A tryptophan on a loop, followed by a leucine and a histidine and with glutamates nearby, marks the binding site on our target, a bacterial Rieske domain-containing protein.

Target sequence: MHRVCPLADLDEGKPFAVELADTPVVLVRQGEQVHALRDECTHAEVSLSEGELTRNGLECWLHGSCFDLRTGAPSTPPATEPVPVYAVTVIDGDVHVDVDTRTN

Starting minibinder, 93 residues: LPAFFRKLDALVNDENISLEELSRKWKETAVEVISELEKMKKLVNKESAEKFAKLINSVRWAAFEVKAKDVEDLKPIIRFQRMKAFRLIEENQ

Structure prediction before any mutation:
Amino acid sequence: MHRVCPLADLDEGKPFAVELADTPVVLVRQGEQVHALRDECTHAEVSLSEGELTRNGLECWLHGSCFDLRTGAPSTPPATEPVPVYAVTVIDGDVHVDVDTRTN
Amino acid sequence: LPAFFRKLDALVNDENISLEELSRKWKETAVEVISELEKMKKLVNKESAEKFAKLINSVRWAAFEVKAKDVEDLKPIIRFQRMKAFRLIEENQ
Repeated sequence: MHRVCPLADLDEGKPFAVELADTPVVLVRQGEQVHALRDECTHAEVSLSEGELTRNGLECWLHGSCFDLRTGAPSTPPATEPVPVYAVTVIDGDVHVDVDTRTN
Repeated sequence: LPAFFRKLDALVNDENISLEELSRKWKETAVEVISELEKMKKLVNKESAEKFAKLINSVRWAAFEVKAKDVEDLKPIIRFQRMKAFRLIEENQ
């Protein structure tokens, strides 16, 4: 499990890119919750962190597929495969991510 | 609406276009899209100008750095860039 940053360093709904043990990860804060997904769109080799959070999920900037933050599942084509979602724990105000533990 | 919207629509609706021709015309039209967005960026406030700059970079990368493998891959890219341009221009009328 990797200690990444203080929760306070994450802006609400703004994708934050980090690399943890050679794994590209995008963090998205929603209140006191943080979601960690693989920072790679499953349809194309582009970073999801360059996209935007929408009401339909994290939107890929190239094709517009949205990925559910909890399940990693795409809600719209052209993406058909979910992105990996990783375990996150907030401990004493710090965000911790386990890139070896998928929650989906 | 800027004329490039009609050009982009023609490209994505051409059922017989080859990947080579689609890619070439997309790149040509993308230059026009970028040029028009640059002009509009100069006429808006700083916050909106940052949104235009982001879209300009998205179009540039989508046209000149991303390699689409076939027509079915490229048309959704063009449609989405077009949709983003439409939304941004409408927000700034």

Every structure and every change in binding here is computed, not measured.

At the start, binder Phe80 lies across target Glu59 and Trp61 through Gly64, while binder Val66 and Ile77 meet target Leu62. Binder Gln81 and Lys84 hydrogen-bond to the target backbone, and binder Lys54 pairs with target Glu52. Take care with position 61: both chains have a tryptophan there, and the two touch.

## Design 1: positions 80 and 81

In simulations of the complex, the Phe80Met, Gln81Phe variant is predicted to bind far less favorably than the start. No reliable pose emerges. Methionine removes the ring lying against the target loop, and phenylalanine cannot make glutamine's hydrogen bonds to the backbone of target Trp61 and Leu62. Either loss could be responsible.

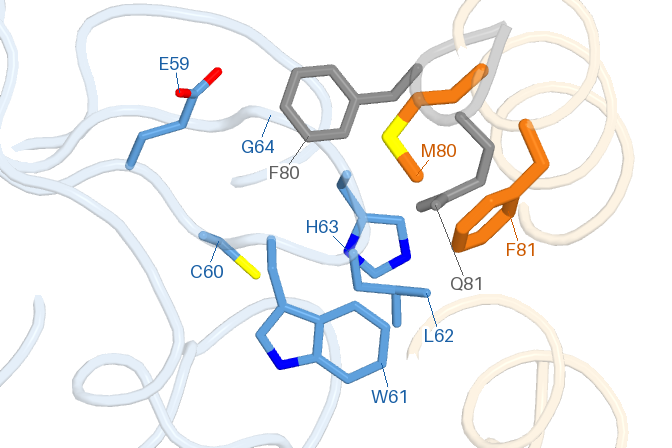
Phe80Met and Gln81Phe beside target Glu59 through Gly64, with old side chains gray, new ones orange and target residues blue. Only one of the repeated predictions is pictured each time, with dashes for its possible hydrogen bonds; the text follows the consensus of the predictions, so the two can differ.

## Design 2: positions 58 and 80

With Ser58Trp and Phe80Ser installed, the binder is predicted to be far inferior. Its placement becomes uncertain. Serine is probably too small to cover the surface under Phe80, although a bulky ring at 58, where serine only grazes target Trp61, may also interfere.

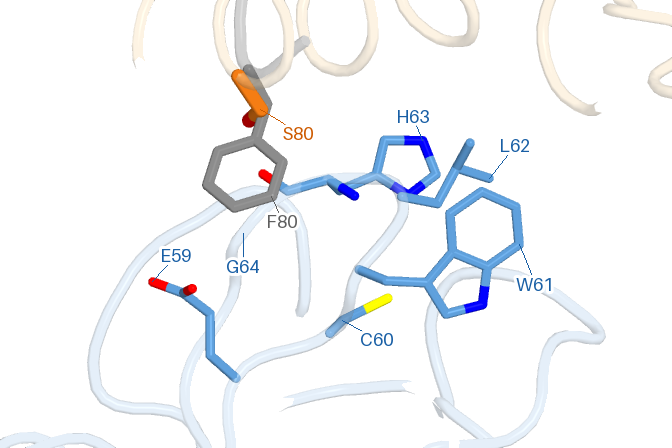
Phe80Ser laid onto the earlier pose, with target Glu59 through Gly64.

## Design 3: position 73

Asp73Arg is predicted to underperform the start. The aspartate, on helix 4, only brushes target His43, and the variant has no dependable pose, so contacts explain little. Arginine's length or opposite charge may be at fault.

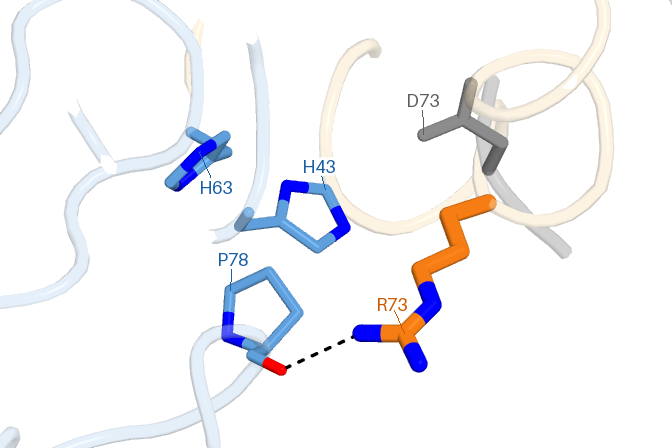
Asp73Arg near target His43, His63 and Pro78.

## Design 4: positions 73 and 77

The Asp73Ala, Ile77Val variant is computed to bind about as favorably as the start, which we keep. Ala73 still grazes target His43, and Val77, one carbon smaller than isoleucine, still rests on target Leu62. The negative charge at 73 therefore seems dispensable here.

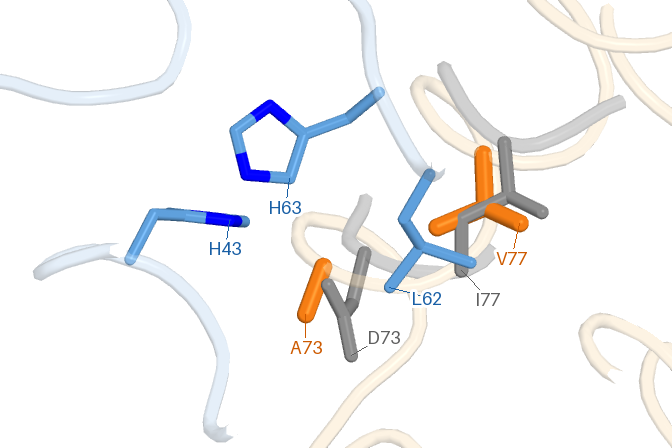
Ile77Val and Asp73Ala with target His43, Leu62 and His63.

## Design 5: positions 77 and 80

With Ile77Thr and Phe80Val, we expect a much weaker binder. The model cannot place it with confidence. Threonine brings a hydroxyl to a position that faces hydrophobic target Leu62, and valine lacks the reach of a ring; both plausibly erode the packing of helix 4.

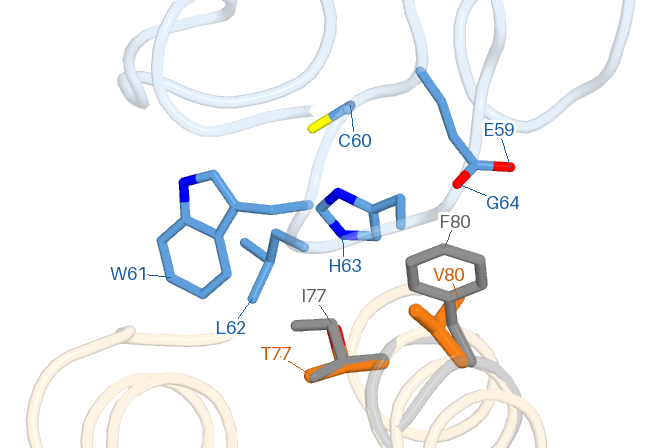
Phe80Val and Ile77Thr laid onto the earlier pose, with target Glu59 through Gly64.

## Design 6: position 84

Lys84His falls short of the start in predicted binding. Lys84 reaches from helix 4 to hydrogen-bond with the backbone of target Trp61, whereas the variant finds no convincing pose. Histidine, shorter and mostly neutral, probably substitutes poorly near an acidic surface.

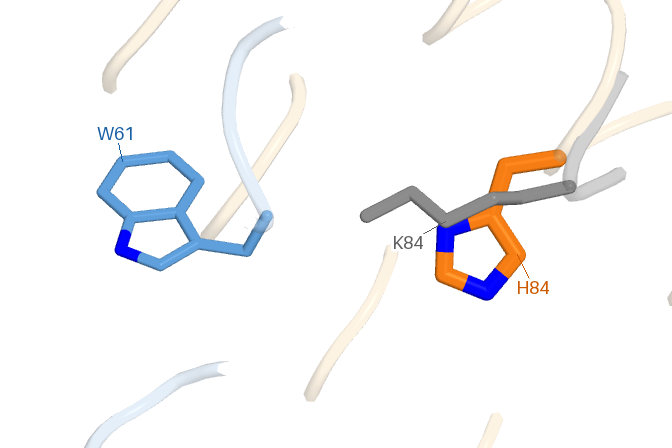
Lys84His beside target Trp61.

## Design 7: positions 73 and 84

The Asp73His, Lys84Ala variant is predicted to bind less favorably than the start. Its pose is unresolved. Alanine cannot supply the lysine's hydrogen bond, which fits Design 6, but the histidine at 73 may contribute too.

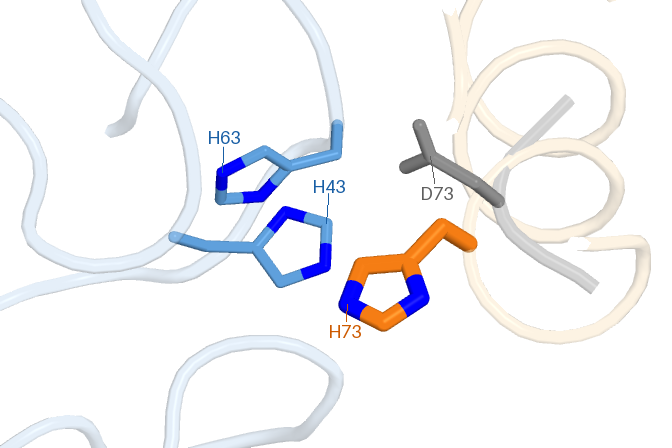
Asp73His near target His43 and His63.

## Design 8: positions 54 and 61

With Lys54Asn and Trp61Met installed, the binder is predicted to be about equivalent, so the start stays. On helix 3, Asn54 gives up the salt bridge to target Glu52, while Met61 maintains contact with target Trp61. Apparently neither that bridge nor the binder's indole ring is essential.

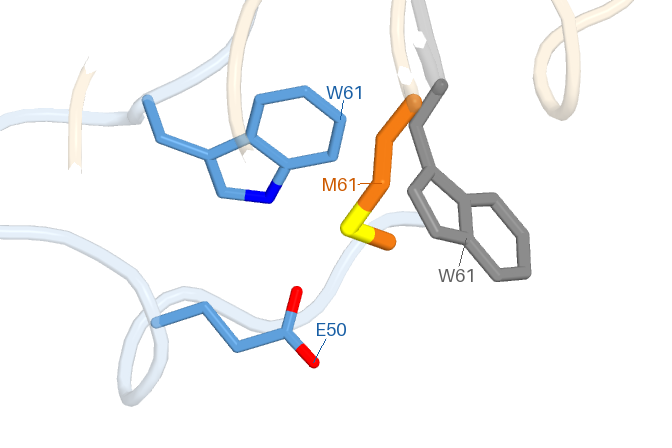
Binder Trp61Met with target Glu50 and Trp61.

## Design 9: positions 58 and 81

The pair Ser58Thr and Gln81Val is computed to underperform the start by a wide margin. No trustworthy pose results. Threonine is a modest change at a marginal contact, so suspicion falls on losing Gln81's hydrogen bonds to the target backbone, though that mutation is never tested alone.

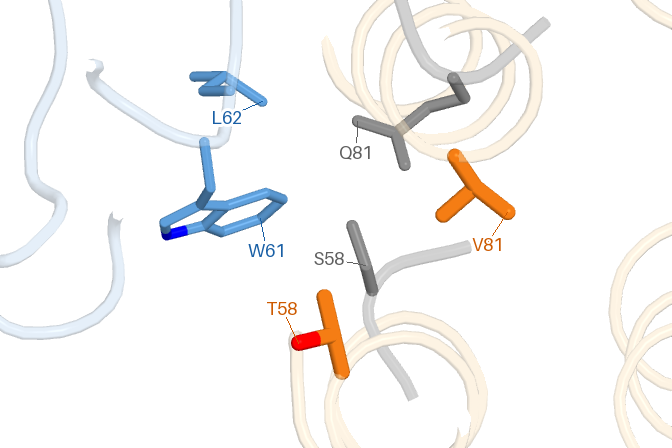
Gln81Val and Ser58Thr with target Trp61 and Leu62.

## Design 10: position 61

In simulations, the Trp61Arg variant is predicted to bind far more favorably than the start and becomes the best design so far. Arginine still lies against target Trp61 and adds a salt bridge to target Glu50. It probably suits this spot because its long chain and flat, charged tip can serve an aromatic ring and a carboxylate together. Meanwhile, binder Lys84 trades its backbone hydrogen bond for a salt bridge with target Glu59.

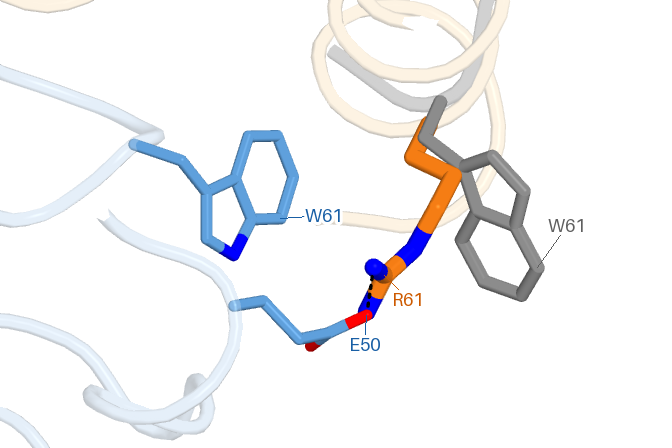
Binder Trp61Arg with target Glu50 and Trp61.

## Design 11: positions 61 and 84

With Arg61Thr and Lys84Glu, the binder is expected to be far inferior to Design 10. Thr61 still touches target Trp61, but the salt bridges to target Glu50 and Glu59 both vanish, and binder Phe80 loses contact with target Leu62. The new glutamate may also be repelled by the target's acids.

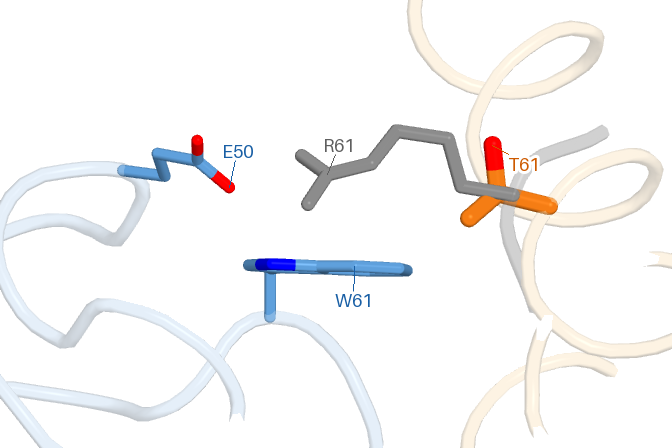
Arg61Thr with target Glu50 and Trp61.

## Design 12: positions 35 and 61

Together, Ser35Lys and Arg61Lys are predicted to underperform the best design so far. Position 35, on helix 2, makes no lasting target contact either way. Lys61 keeps both of arginine's partners, yet binder Ser58 slips off target Trp61, and binder Lys84 reverts from its salt bridge to the backbone hydrogen bond. Arginine's shape may thus matter along with its charge.

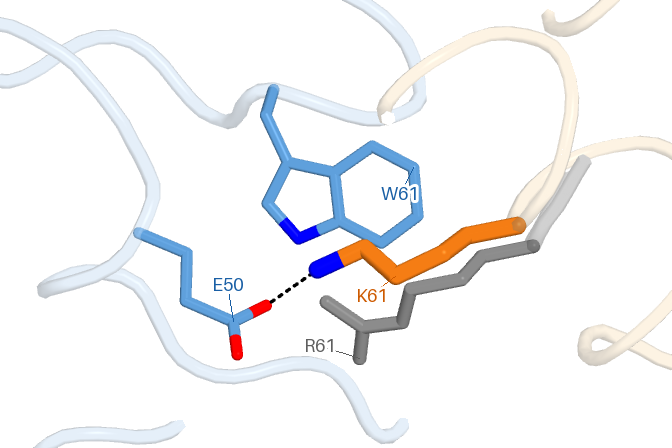
Arg61Lys with target Glu50 and Trp61.

## Design 13: positions 61 and 62

The Arg61Leu, Ala62Met variant is computed to bind far less favorably than Design 10. It has no well-defined pose. Leucine cannot pair with target Glu50, and methionine may crowd target Trp61 and Leu62, which the small Ala62 just skims.

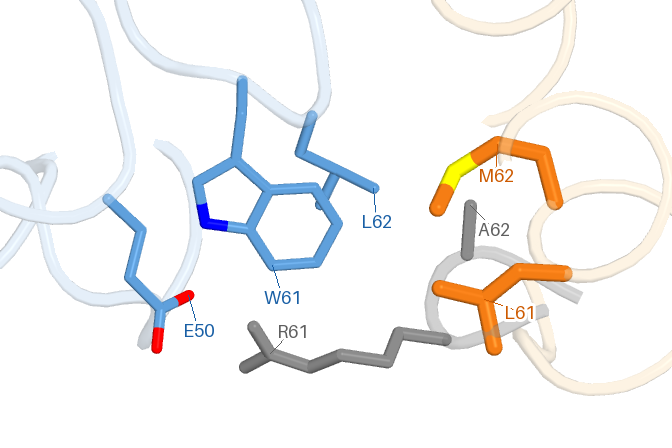
Ala62Met and Arg61Leu with target Glu50, Trp61 and Leu62.

## Design 14: positions 58 and 80

With Ser58His and Phe80His installed, the binder is predicted to be superior to Design 10, and both mutations are carried forward. His58 rests on target Trp61, as the serine does in that design. His80 retains most of phenylalanine's contacts, apart from target Trp61, and adds a hydrogen bond to the backbone of target Cys60. Binder Lys54 loses its salt bridge. A ring that also hydrogen-bonds may suit this exposed backbone, but we cannot divide the credit between the two histidines.

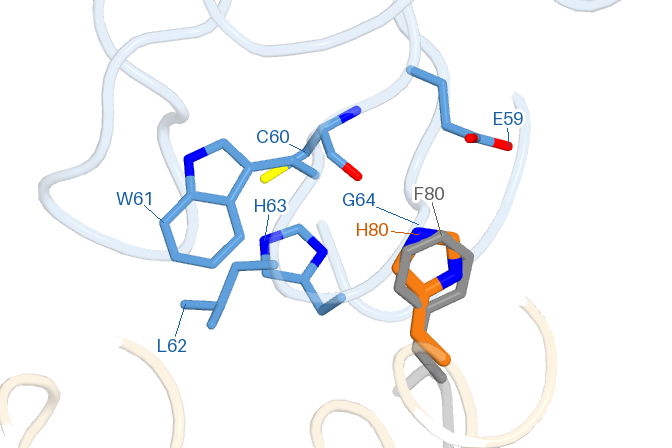
Phe80His with target Glu59 through Gly64.

## Design 15: position 61

Arg61Leu alone trails the best design so far, now Design 14, in predicted binding. Leucine preserves contact with target Trp61 but forfeits the salt bridge to target Glu50. A new bridge from binder Arg87 to target Glu59 apparently does not compensate, suggesting that arginine offers more than packing.

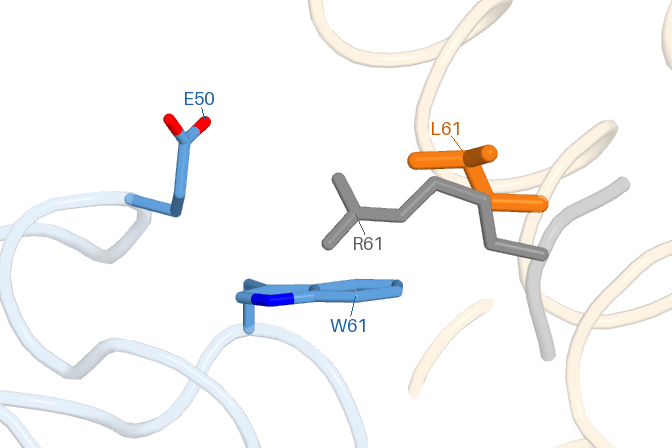
Arg61Leu with target Glu50 and Trp61.

## Design 16: positions 58 and 62

The His58Met, Ala62Phe variant is expected to bind far less favorably than Design 14. Yet Met58 adds contact with target Glu50, and Phe62 presses against target Trp61 and Leu62, so the contacts do not explain the result. Crowding at 62 is one possibility, consistent with Design 13.

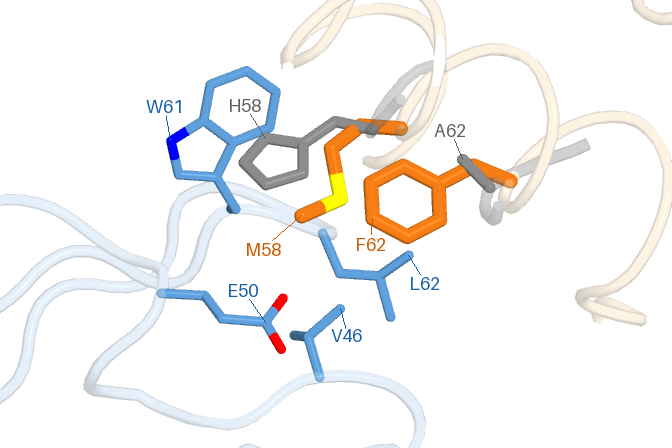
Ala62Phe and His58Met with target Val46, Glu50, Trp61 and Leu62.

## Design 17: positions 66 and 76

With Val66Tyr and Pro76Thr, we expect a stronger binder than Design 14, and both mutations are kept. Tyr66, in a binder loop, retains target Leu62 and extends to His63. Thr76, on helix 4, retains target Pro78 and also reaches His63. Binder Asp73 gives up a hydrogen bond to target His43 and settles against His63 too, while binder Lys54 and His80 gain hydrogen bonds to the backbone of target Gly51 and Trp61, respectively. Enclosing target His63 more fully may explain the pair's benefit.

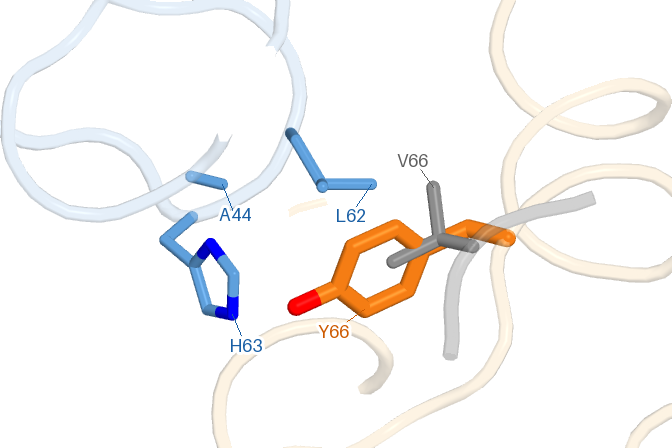
Val66Tyr with target Ala44, Leu62 and His63.

## Design 18: positions 58 and 73

The combination His58Glu and Asp73Tyr is computed to underperform Design 17. In that design, His58 hydrogen-bonds to the backbone of target Glu50, and Asp73 to target His63. Both bonds disappear. Tyr73 spreads over target His43, His63 and Pro78, but binder Tyr66 and Thr76 lose His63, perhaps displaced by it. Glu58 also brings negative charge toward an acidic patch.

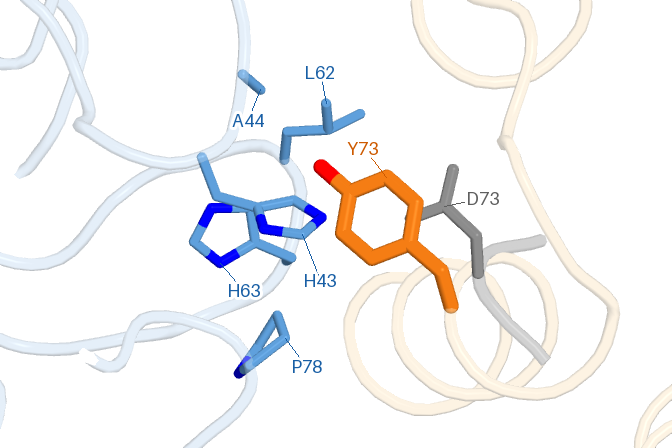
Asp73Tyr with target His43, His63 and Pro78.

## Design 19: positions 58 and 73 again

In simulations, the His58Arg, Asp73Glu variant is predicted to bind less favorably than Design 17. Both residues preserve their predecessors' contacts, and Arg58 adds a salt bridge to target Glu52. However, binder Lys54 loses its bond to target Gly51, and binder Tyr66 leaves target His63. The longer side chains may cost their neighbors more than they add.

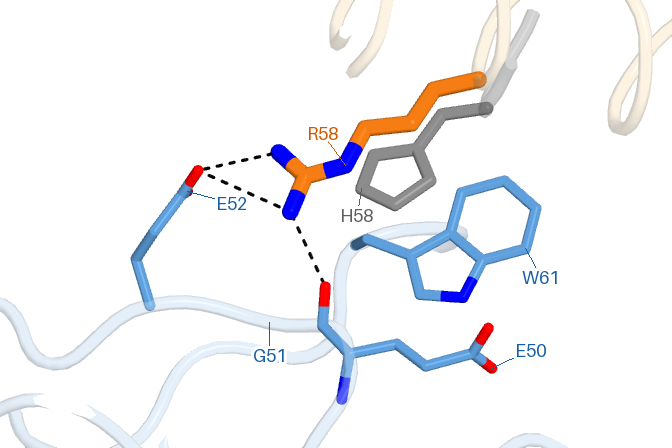
His58Arg with target Glu50, Gly51, Glu52 and Trp61.

## What the predictions favor

The best design overall is Design 17, predicted to bind far better than the start. It carries Ser58His, Trp61Arg, Val66Tyr, Pro76Thr and Phe80His.

Final sequence: LPAFFRKLDALVNDENISLEELSRKWKETAVEVISELEKMKKLVNKESAEKFAKLINHVRRAAFEYKAKDVEDLKTIIRHQRMKAFRLIEENQ

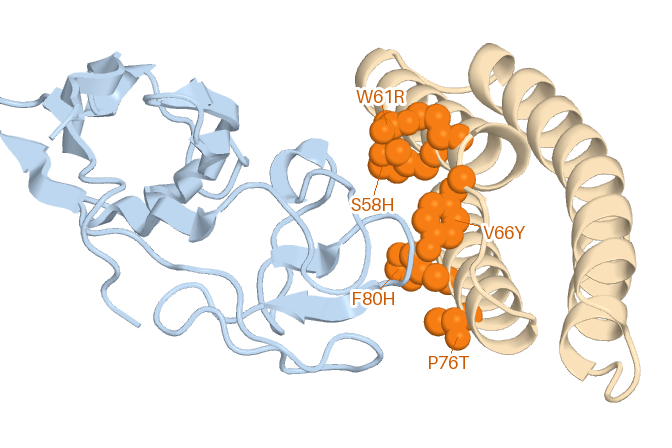
The final complex, with the target pale blue, the binder pale orange and side chains that differ from the start as orange spheres.

On binder helix 3, the predictions most clearly favor arginine at 61, where it lies against target Trp61 and pairs with target Glu50. They also favor histidine at 58 and a small residue at 62, though both inferences rest on paired mutations. A salt bridge from position 54 appears optional.

On helix 4, they favor a ring at 80, with histidine offering both packing and a backbone hydrogen bond. Glutamine at 81 holds the backbone of target Trp61 and Leu62, and lysine at 84 pairs with target Glu52 and Glu59 in the final model. Around target Leu62 and His63, the favored arrangement is binder Tyr66 with Thr76, an aliphatic residue at 77 and a short side chain at 73.

The predictions argue against removing the ring at 80, the amide at 81 or the positive charges at 61 and 84, and against adding bulk at 62 or 73. Overall, they favor a binder that covers the target's tryptophan loop, hydrogen-bonds to its backbone and meets the nearby glutamates with well-placed positive charges.